# Antibody recognition of a clostridial holo-[acyl-carrier-protein] synthase

The target was holo-[acyl-carrier-protein] synthase from Clostridia.

Target sequence: MIIGVGVDTVEISRIEQSIQIEHFIHSVFTEGEIKNEHGNRAEYYATRFACKEAVFKALNRKLDFRTIETLNHEDGSPYVVNRYDVKNILISITTEAGLATAFCVIEN

Starting antibody Fv, numbered sequentially along each chain: VH: QVQLQQPGAELVKPGASVKLSCKASGYTFTYNFMNWVKQRPGQGLEWIGNVFVGFGIINYNEKFKNKATLTVDTSSSTAYMQLSSLTSDDSAFYYCVRIGALNSVYWGQGTLVTVSA VL: EIVMTQAAPSVPVTPGESVSISCRSSKSYVDEDAVNHVNWFLQRPGQSPQLLIYRLSNRASGVPDRFSGSGSETAFTLRTSRVEAEDVGVYYCMQLDESSVTFGSGTKLELK

Predicted starting complex, target first:
Amino acid sequence: MIIGVGVDTVEISRIEQSIQIEHFIHSVFTEGEIKNEHGNRAEYYATRFACKEAVFKALNRKLDFRTIETLNHEDGSPYVVNRYDVKNILISITTEAGLATAFCVIEN
Amino acid sequence: QVQLQQPGAELVKPGASVKLSCKASGYTFTYNFMNWVKQRPGQGLEWIGNVFVGFGIINYNEKFKNKATLTVDTSSSTAYMQLSSLTSDDSAFYYCVRIGALNSVYWGQGTLVTVSA
Amino acid sequence: EIVMTQAAPSVPVTPGESVSISCRSSKSYVDEDAVNHVNWFLQRPGQSPQLLIYRLSNRASGVPDRFSGSGSETAFTLRTSRVEAEDVGVYYCMQLDESSVTFGSGTKLELK
Repeated sequence: MIIGVGVDTVEISRIEQSIQIEHFIHSVFTEGEIKNEHGNRAEYYATRFACKEAVFKALNRKLDFRTIETLNHEDGSPYVVNRYDVKNILISITTEAGLATAFCVIEN
Repeated sequence: QVQLQQPGAELVKPGASVKLSCKASGYTFTYNFMNWVKQRPGQGLEWIGNVFVGFGIINYNEKFKNKATLTVDTSSSTAYMQLSSLTSDDSAFYYCVRIGALNSVYWGQGTLVTVSA
Repeated sequence: EIVMTQAAPSVPVTPGESVSISCRSSKSYVDEDAVNHVNWFLQRPGQSPQLLIYRLSNRASGVPDRFSGSGSETAFTLRTSRVEAEDVGVYYCMQLDESSVTFGSGTKLELK
């Protein structure tokens, strides 16, 4: 049963400027996400930021950003490390026209 | 050149609240942390928390989570810290501190808060 | 969370002496370049703190080259090679961790 949905869009340029502040990276992203960095740096972090916001909206709870960890399966698809008492946390991400968008569905 | 302007002093009564200001100039306010630091007379430095201004991301020292509330007004390039339920333990200097890229660090002159009956 | 320890609360010195001030952290924390994110500040009497060293070993602008920072993992040192009267004050180390900033307890440098 779907118990929550969330969507978030962030401008990649805002993330690009923010990641110049190294403490921003470490205050928002987990060590696992930092080690998982790939592709365009600004796009990578923008998608993960949008994921965290989408998850917060789907949970309807404001949490510490680093409590949400998003990684990739071997096939390259993104996933959230499920540390919540729910059955599934599903995400999808995309970038277009300077924006990163993430969508989250929570099933119980 | 970076400047952080703080009022010199605030005199407040126990149980009241006070809102301290820190007006920033000389850098891009939006993409930086603004930190707040407490120093009681003759004692060391305690970090209270910070705000990453552009996204309103707030981090608190757990010790201060129920004492301090951090906000920003980007239109005036001003950071604020509200201290609630004041007691004599809250009498201290309070600094705003900008920590930017490559750890470029600038301190305000501090506001002396005196809590007196 | 990181705890920063400065074991010496004060160090008496004679002008012209070389001195080292130590700082230890409870946990190693490095930035994306594998560099400890440790800063050193001097607070002179009646003044706000002044940045001396950032990112372990880099001198801040306007800081005399007699000051240097070093260390690795959890042990950090600030050195000054010829103490002058203007160097009197309290020295603090600071380290960032993921979501917080931690200061050491301070080491007061005093003229004998």

All structures and changes in binding described here were predicted by computation, and none was checked by experiment.

## Design 1

Per the model, mutating light aspartate 31 to tyrosine probably raised affinity for the target. In CDR-L1, the aspartate had held a negative charge close to target Glu22, whereas the tyrosine packed against both Glu22 and target His26. The gain plausibly came from replacing a repulsive charge with a neutral ring that could lie against these side chains. This design became the reference.

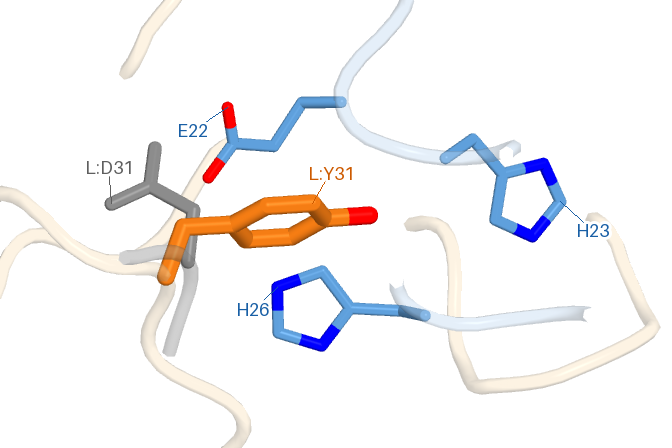
Light aspartate 31 (gray) to tyrosine (orange), with target Glu22, His23 and His26 in blue. Each close-up shows one of several predicted models, with close polar atoms joined by dashes; the text counts only contacts that most of the models share.

## Design 2

Relative to the reference, mutating heavy tyrosine 31 to serine and heavy phenylalanine 33 to leucine gave a far poorer predicted binder. In CDR-H1, the tyrosine had rested on target Arg14 and Gln17, but serine only grazed target Gln17 and Ile21. The phenylalanine had covered target Ile21, His23 and Phe24, of which leucine retained only His23. Lost aromatic packing was the likely cause, although the cost could not be divided between the mutations. Both were discarded.

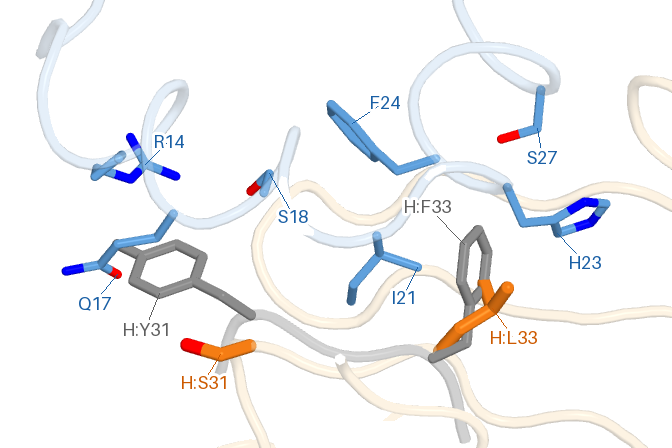
Heavy tyrosine 31 to serine and phenylalanine 33 to leucine, with target Arg14, Gln17, Ile21, His23 and Phe24.

## Design 3

With heavy asparagine 50 mutated to tyrosine and light serine 100 to histidine, predicted affinity stayed about the same. Both original residues had marginal contact with target His23. Heavy Tyr50, in CDR-H2, packed against it, while light His100, in CDR-L3, found no steady partner. Light Glu98 lost backbone hydrogen bonds with target His23 and Ser27, which may have offset the new packing. The reference stood.

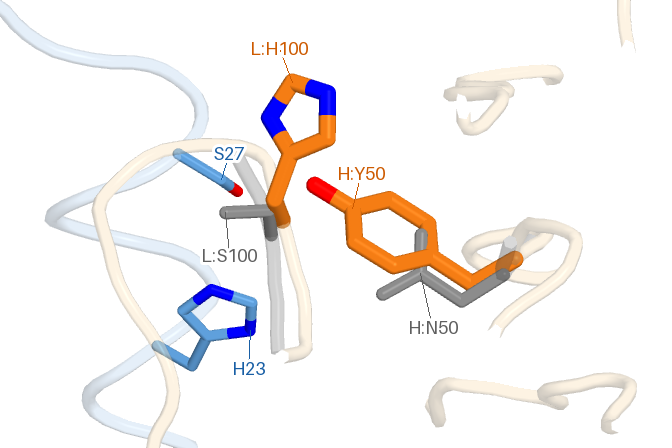
Heavy asparagine 50 to tyrosine and light serine 100 to histidine, with target His23 and Ser27.

## Design 4

The variant carrying heavy glycine 100 to aspartate and light serine 99 to arginine was predicted to bind about as tightly as the reference. In CDR-H3, aspartate merely brushed target Ile21, as glycine had. In CDR-L3, where serine had skimmed target His23, arginine formed a salt bridge with target Asp64 and lay against target Arg66. Hydrogen bonds elsewhere were both gained and lost, suggesting an even exchange. Neither mutation was kept.

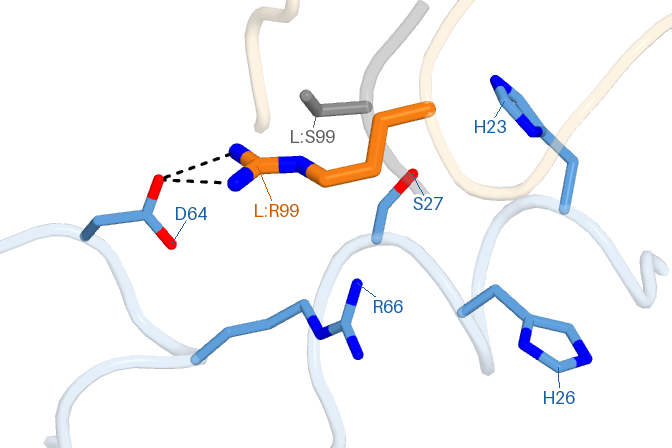
Light serine 99 to arginine, with target His23, Ser27, Asp64 and Arg66.

## Design 5

According to the model, mutating heavy isoleucine 99 to glutamate probably boosted affinity. This CDR-H3 isoleucine had scarcely reached target Ile21. Glutamate packed against target His23 and hydrogen-bonded to it, and a carboxylate is a natural partner for an imidazole ring. That pairing offered the simplest explanation, though light Glu32 also traded a salt bridge with target Arg41 for a hydrogen bond to target His26. The design, which retained light Tyr31, became the reference.

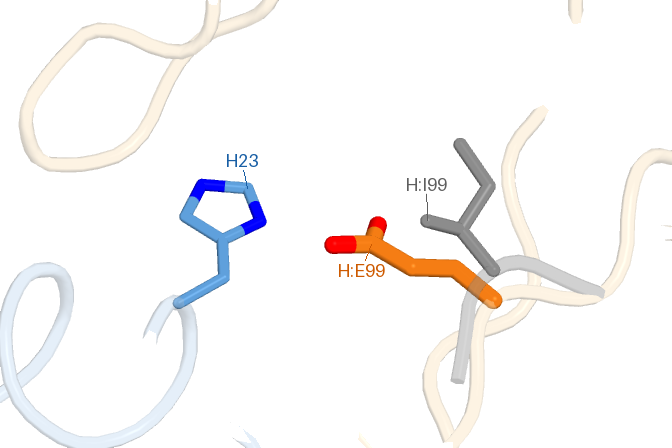
Heavy isoleucine 99 to glutamate, with target His23.

## Design 6

Compared with the reference, heavy alanine 101 to methionine together with light leucine 96 to serine made the antibody a poorer binder in the prediction. The CDR-H3 methionine still met target Gln20, and the CDR-L3 serine still met target His23, so these contacts did not explain the decline. Light Glu32 did lose its hydrogen bond to target His26 and its packing on target Ile34, and serine may have buried less surface than leucine. Both mutations were dropped.

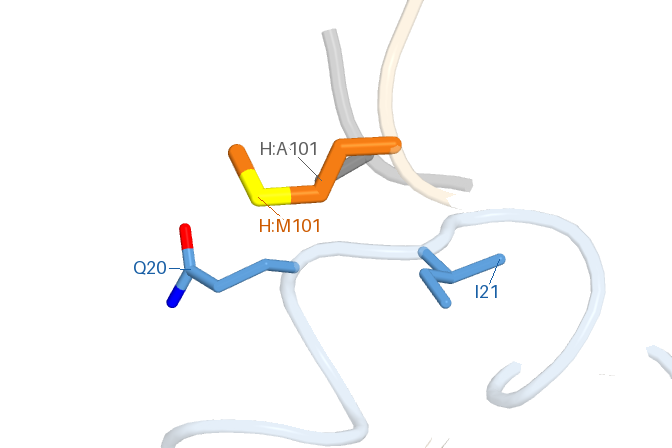
Heavy alanine 101 to methionine, with target Gln20 and Ile21.

## Design 7

Predicted affinity for the heavy alanine 101 to lysine variant was essentially unchanged. Lysine lay against target Gln20 just as alanine had, and its charge found no partner. Tolerance of a long side chain here hinted, without proving it, that the light-chain mutation had been the costly one in Design 6. Alanine was retained.

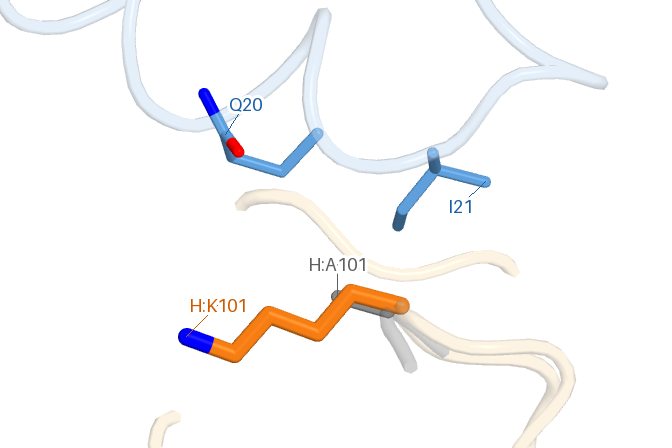
Heavy alanine 101 to lysine, with target Gln20 and Ile21.

## Design 8

The modelled complex with the light serine 99 to threonine variant was about as tight as the reference. Both small hydroxyl-bearing residues rested against target Ser27, and the extra methyl group brought no new contact. The mutation was not carried forward.

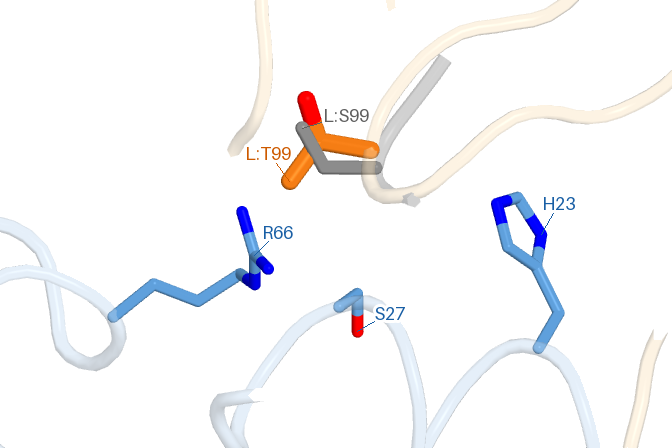
Light serine 99 to threonine, with target His23, Ser27 and Arg66.

## Design 9

Per the model, mutating light tyrosine 31 to tryptophan probably did not alter affinity. The larger ring preserved the packing on target Glu22 and His26 and extended it to target His23, while other contacts came and went around it. Tyrosine apparently already supplied most of what a ring could offer here, and it stayed in the reference.

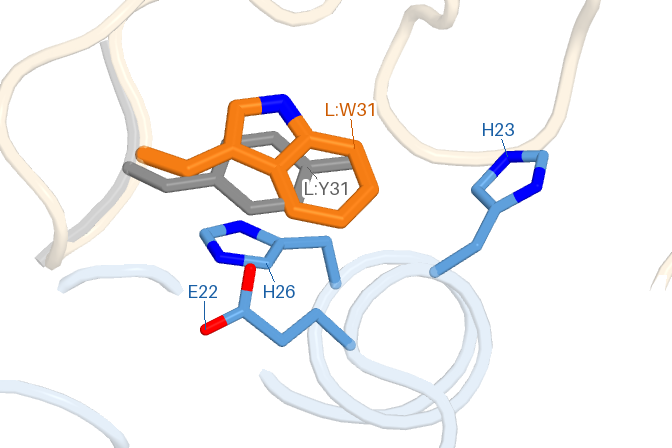
Light tyrosine 31 to tryptophan, with target Glu22, His23 and His26.

## Design 10

Relative to the reference, light glutamate 32 to threonine with light glutamate 98 to glutamine gave a roughly equivalent predicted binder. In CDR-L1, threonine replaced a like-charge approach to target Glu22 with a hydrogen bond and made a backbone hydrogen bond to target His26, but no longer reached target Ile34. In CDR-L3, glutamine kept the backbone hydrogen bond to target His23 and the packing on target Arg66, but lost the salt bridge to that arginine. Removing a repulsion and an attraction together may have left no net effect. Neither mutation was adopted.

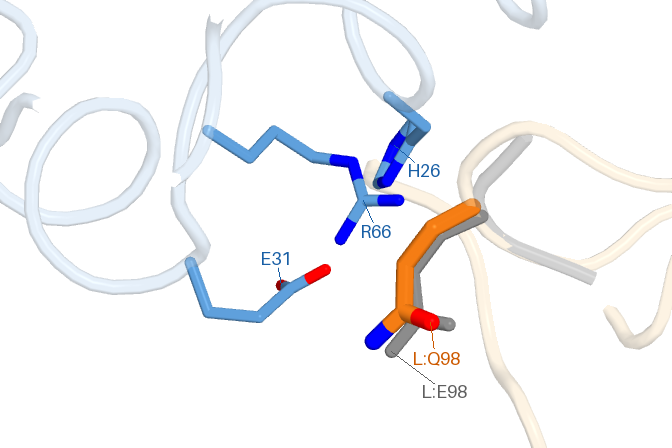
Light glutamate 98 to glutamine, with target His26, Glu31 and Arg66.

## Design 11

When heavy glycine 54 was mutated to glutamate and light leucine 56 to valine, predicted affinity went up. The CDR-H2 glutamate preserved glycine's backbone hydrogen bond to target Arg14 and added a salt bridge to it. Nearby, heavy Phe55 gained contact with target Phe24, while heavy Tyr31 lost a hydrogen bond to target Arg14. Light residue 56, in CDR-L2, had no steady target contact in either form. The salt bridge was thus a plausible source of the gain, but neither mutation was tested alone. Both entered the new reference.

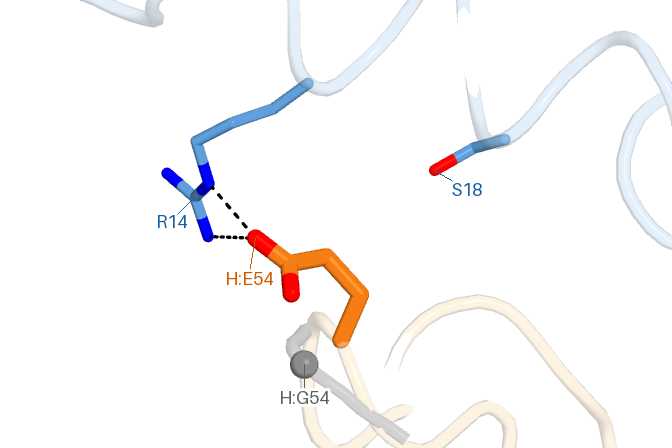
Heavy glycine 54 to glutamate, with target Arg14 and Ser18.

## Design 12

The heavy phenylalanine 52 to tyrosine variant was computed to bind about as tightly as the reference. In CDR-H2, phenylalanine had packed against target Ser18, Ile21 and Phe24. Tyrosine added a hydrogen bond to that serine but gave up the isoleucine contact. Because a hydroxyl must shed water to bond at an interface, the net benefit may have been negligible. Phenylalanine remained.

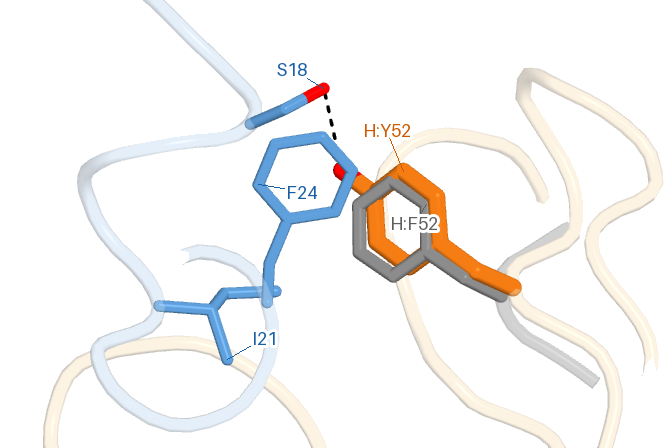
Heavy phenylalanine 52 to tyrosine, with target Ser18, Ile21 and Phe24.

## Design 13

In the model, mutating heavy tyrosine 31 to glycine and heavy isoleucine 57 to phenylalanine probably lowered affinity. Glycine surrendered the ring's packing on target Arg14, Gln17 and Ser18, leaving only a glancing contact with target Ile21. In CDR-H2, phenylalanine kept isoleucine's contact with target Phe65 but exchanged target Phe49 for Ser27 and Val28. As in Design 2, a decline accompanied the removal of heavy Tyr31, though again a second mutation prevented firm attribution. The reference was unchanged.

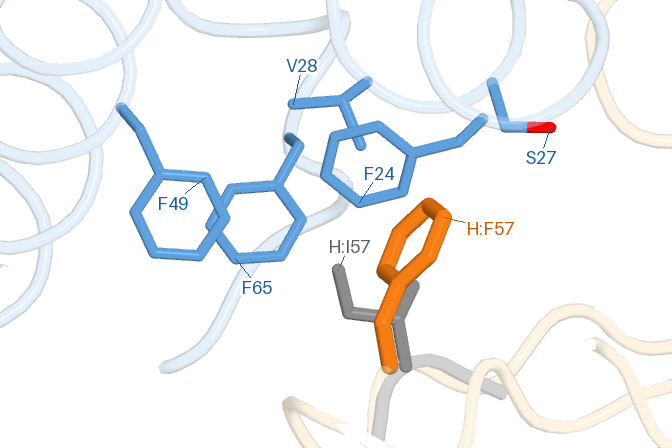
Heavy isoleucine 57 to phenylalanine, with target Phe24, Ser27, Val28, Phe49 and Phe65.

## Design 14

Against the reference, heavy phenylalanine 52 to tyrosine combined with light glutamate 98 to tyrosine yielded a comparable predicted binder. Heavy Tyr52 repeated the exchange seen in Design 12. Light Tyr98 maintained glutamate's contacts with target His23 and Arg66, and added packing and a hydrogen bond with target Glu31. The contacts did not make clear why these additions brought no gain. Neither mutation was kept.

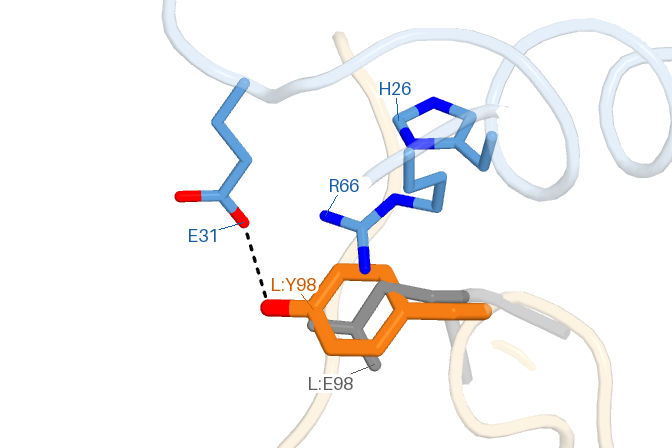
Light glutamate 98 to tyrosine, with target His26, Glu31 and Arg66.

## Design 15

Predicted affinity for the light tyrosine 31 to phenylalanine variant held about level. Phenylalanine lay against target Glu22, His23 and His26, as tyrosine did in the current reference. This suggested that the ring mattered more than its hydroxyl. The mutation was set aside.

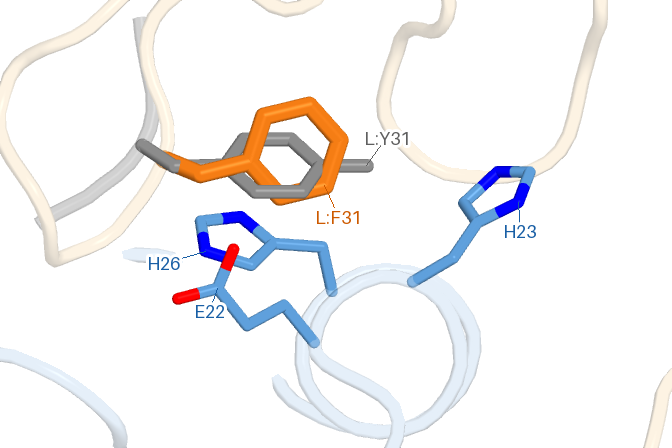
Light tyrosine 31 to phenylalanine, with target Glu22, His23 and His26.

## Design 16

With light tyrosine 31 mutated to tryptophan, now on the background of Design 11, the modelled complex was again about as tight as the reference. Both rings covered target Glu22, His23 and His26, consistent with a site that accepted aromatic side chains of different sizes. Tyrosine was retained.

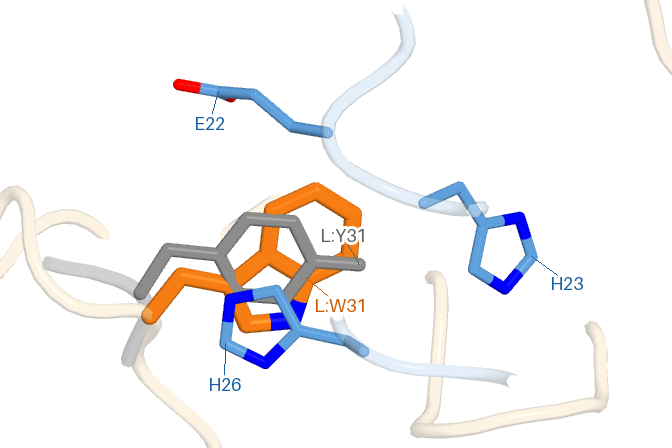
Light tyrosine 31 to tryptophan, beside target Glu22, His23 and His26.

## Design 17

Per the model, mutating light glutamate 32 to isoleucine probably left affinity unaltered. Isoleucine packed against target Glu22, where glutamate had presented a like charge. It also kept the contact with target Ile34 and hydrogen-bonded to target His26 through the backbone. Removing a negative charge near target Glu22 was therefore not always enough for a predicted gain. The mutation was not adopted.

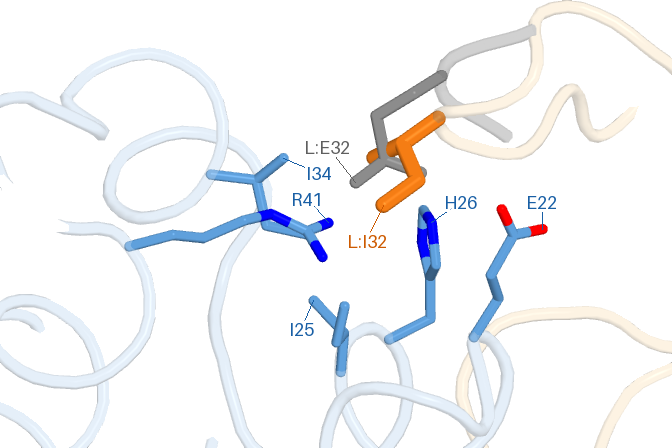
Light glutamate 32 to isoleucine, with target Glu22, Ile25, His26, Ile34 and Arg41.

## The resulting antibody

Design 11 was the best overall and was predicted to bind far better than the starting antibody, with a confidently modelled interface. It carried light aspartate 31 to tyrosine, heavy isoleucine 99 to glutamate, heavy glycine 54 to glutamate and light leucine 56 to valine.

Final sequence: VH: QVQLQQPGAELVKPGASVKLSCKASGYTFTYNFMNWVKQRPGQGLEWIGNVFVEFGIINYNEKFKNKATLTVDTSSSTAYMQLSSLTSDDSAFYYCVREGALNSVYWGQGTLVTVSA VL: EIVMTQAAPSVPVTPGESVSISCRSSKSYVYEDAVNHVNWFLQRPGQSPQLLIYRVSNRASGVPDRFSGSGSETAFTLRTSRVEAEDVGVYYCMQLDESSVTFGSGTKLELK

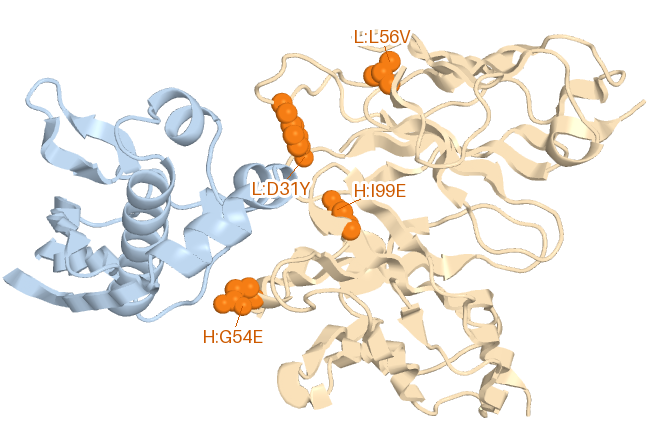
The whole final complex, with the target in pale blue, the antibody in pale orange and side chains that differ from the start as orange spheres.

## What the predictions favored

The predictions favored a largely aromatic heavy-chain surface against the target's helical face. Heavy Tyr31 covered target Arg14, Gln17 and Ser18, while heavy Phe33 and Phe52 converged on target Ile21 and Phe24. Heavy Phe55, which was never varied, and heavy Ile57 extended this packing to target Val10, Ile15, Phe49 and Phe65.

Around that core, the model preferred glutamate at heavy 99 to hydrogen-bond with target His23, and an aromatic ring at light 31 against target Glu22 and His26, where tyrosine, phenylalanine and tryptophan served about equally. Glutamate at heavy 54, paired with target Arg14, also appeared favorable, although it was introduced only alongside light Val56. Light positions 32, 98 and 99 accepted varied side chains without predicted benefit, even when new hydrogen bonds or salt bridges formed.

The predictions argued against aspartate at light 31, against shrinking heavy Tyr31 and Phe33 together and, less certainly, against removing the heavy Tyr31 ring alone or replacing light Leu96 with a small polar residue.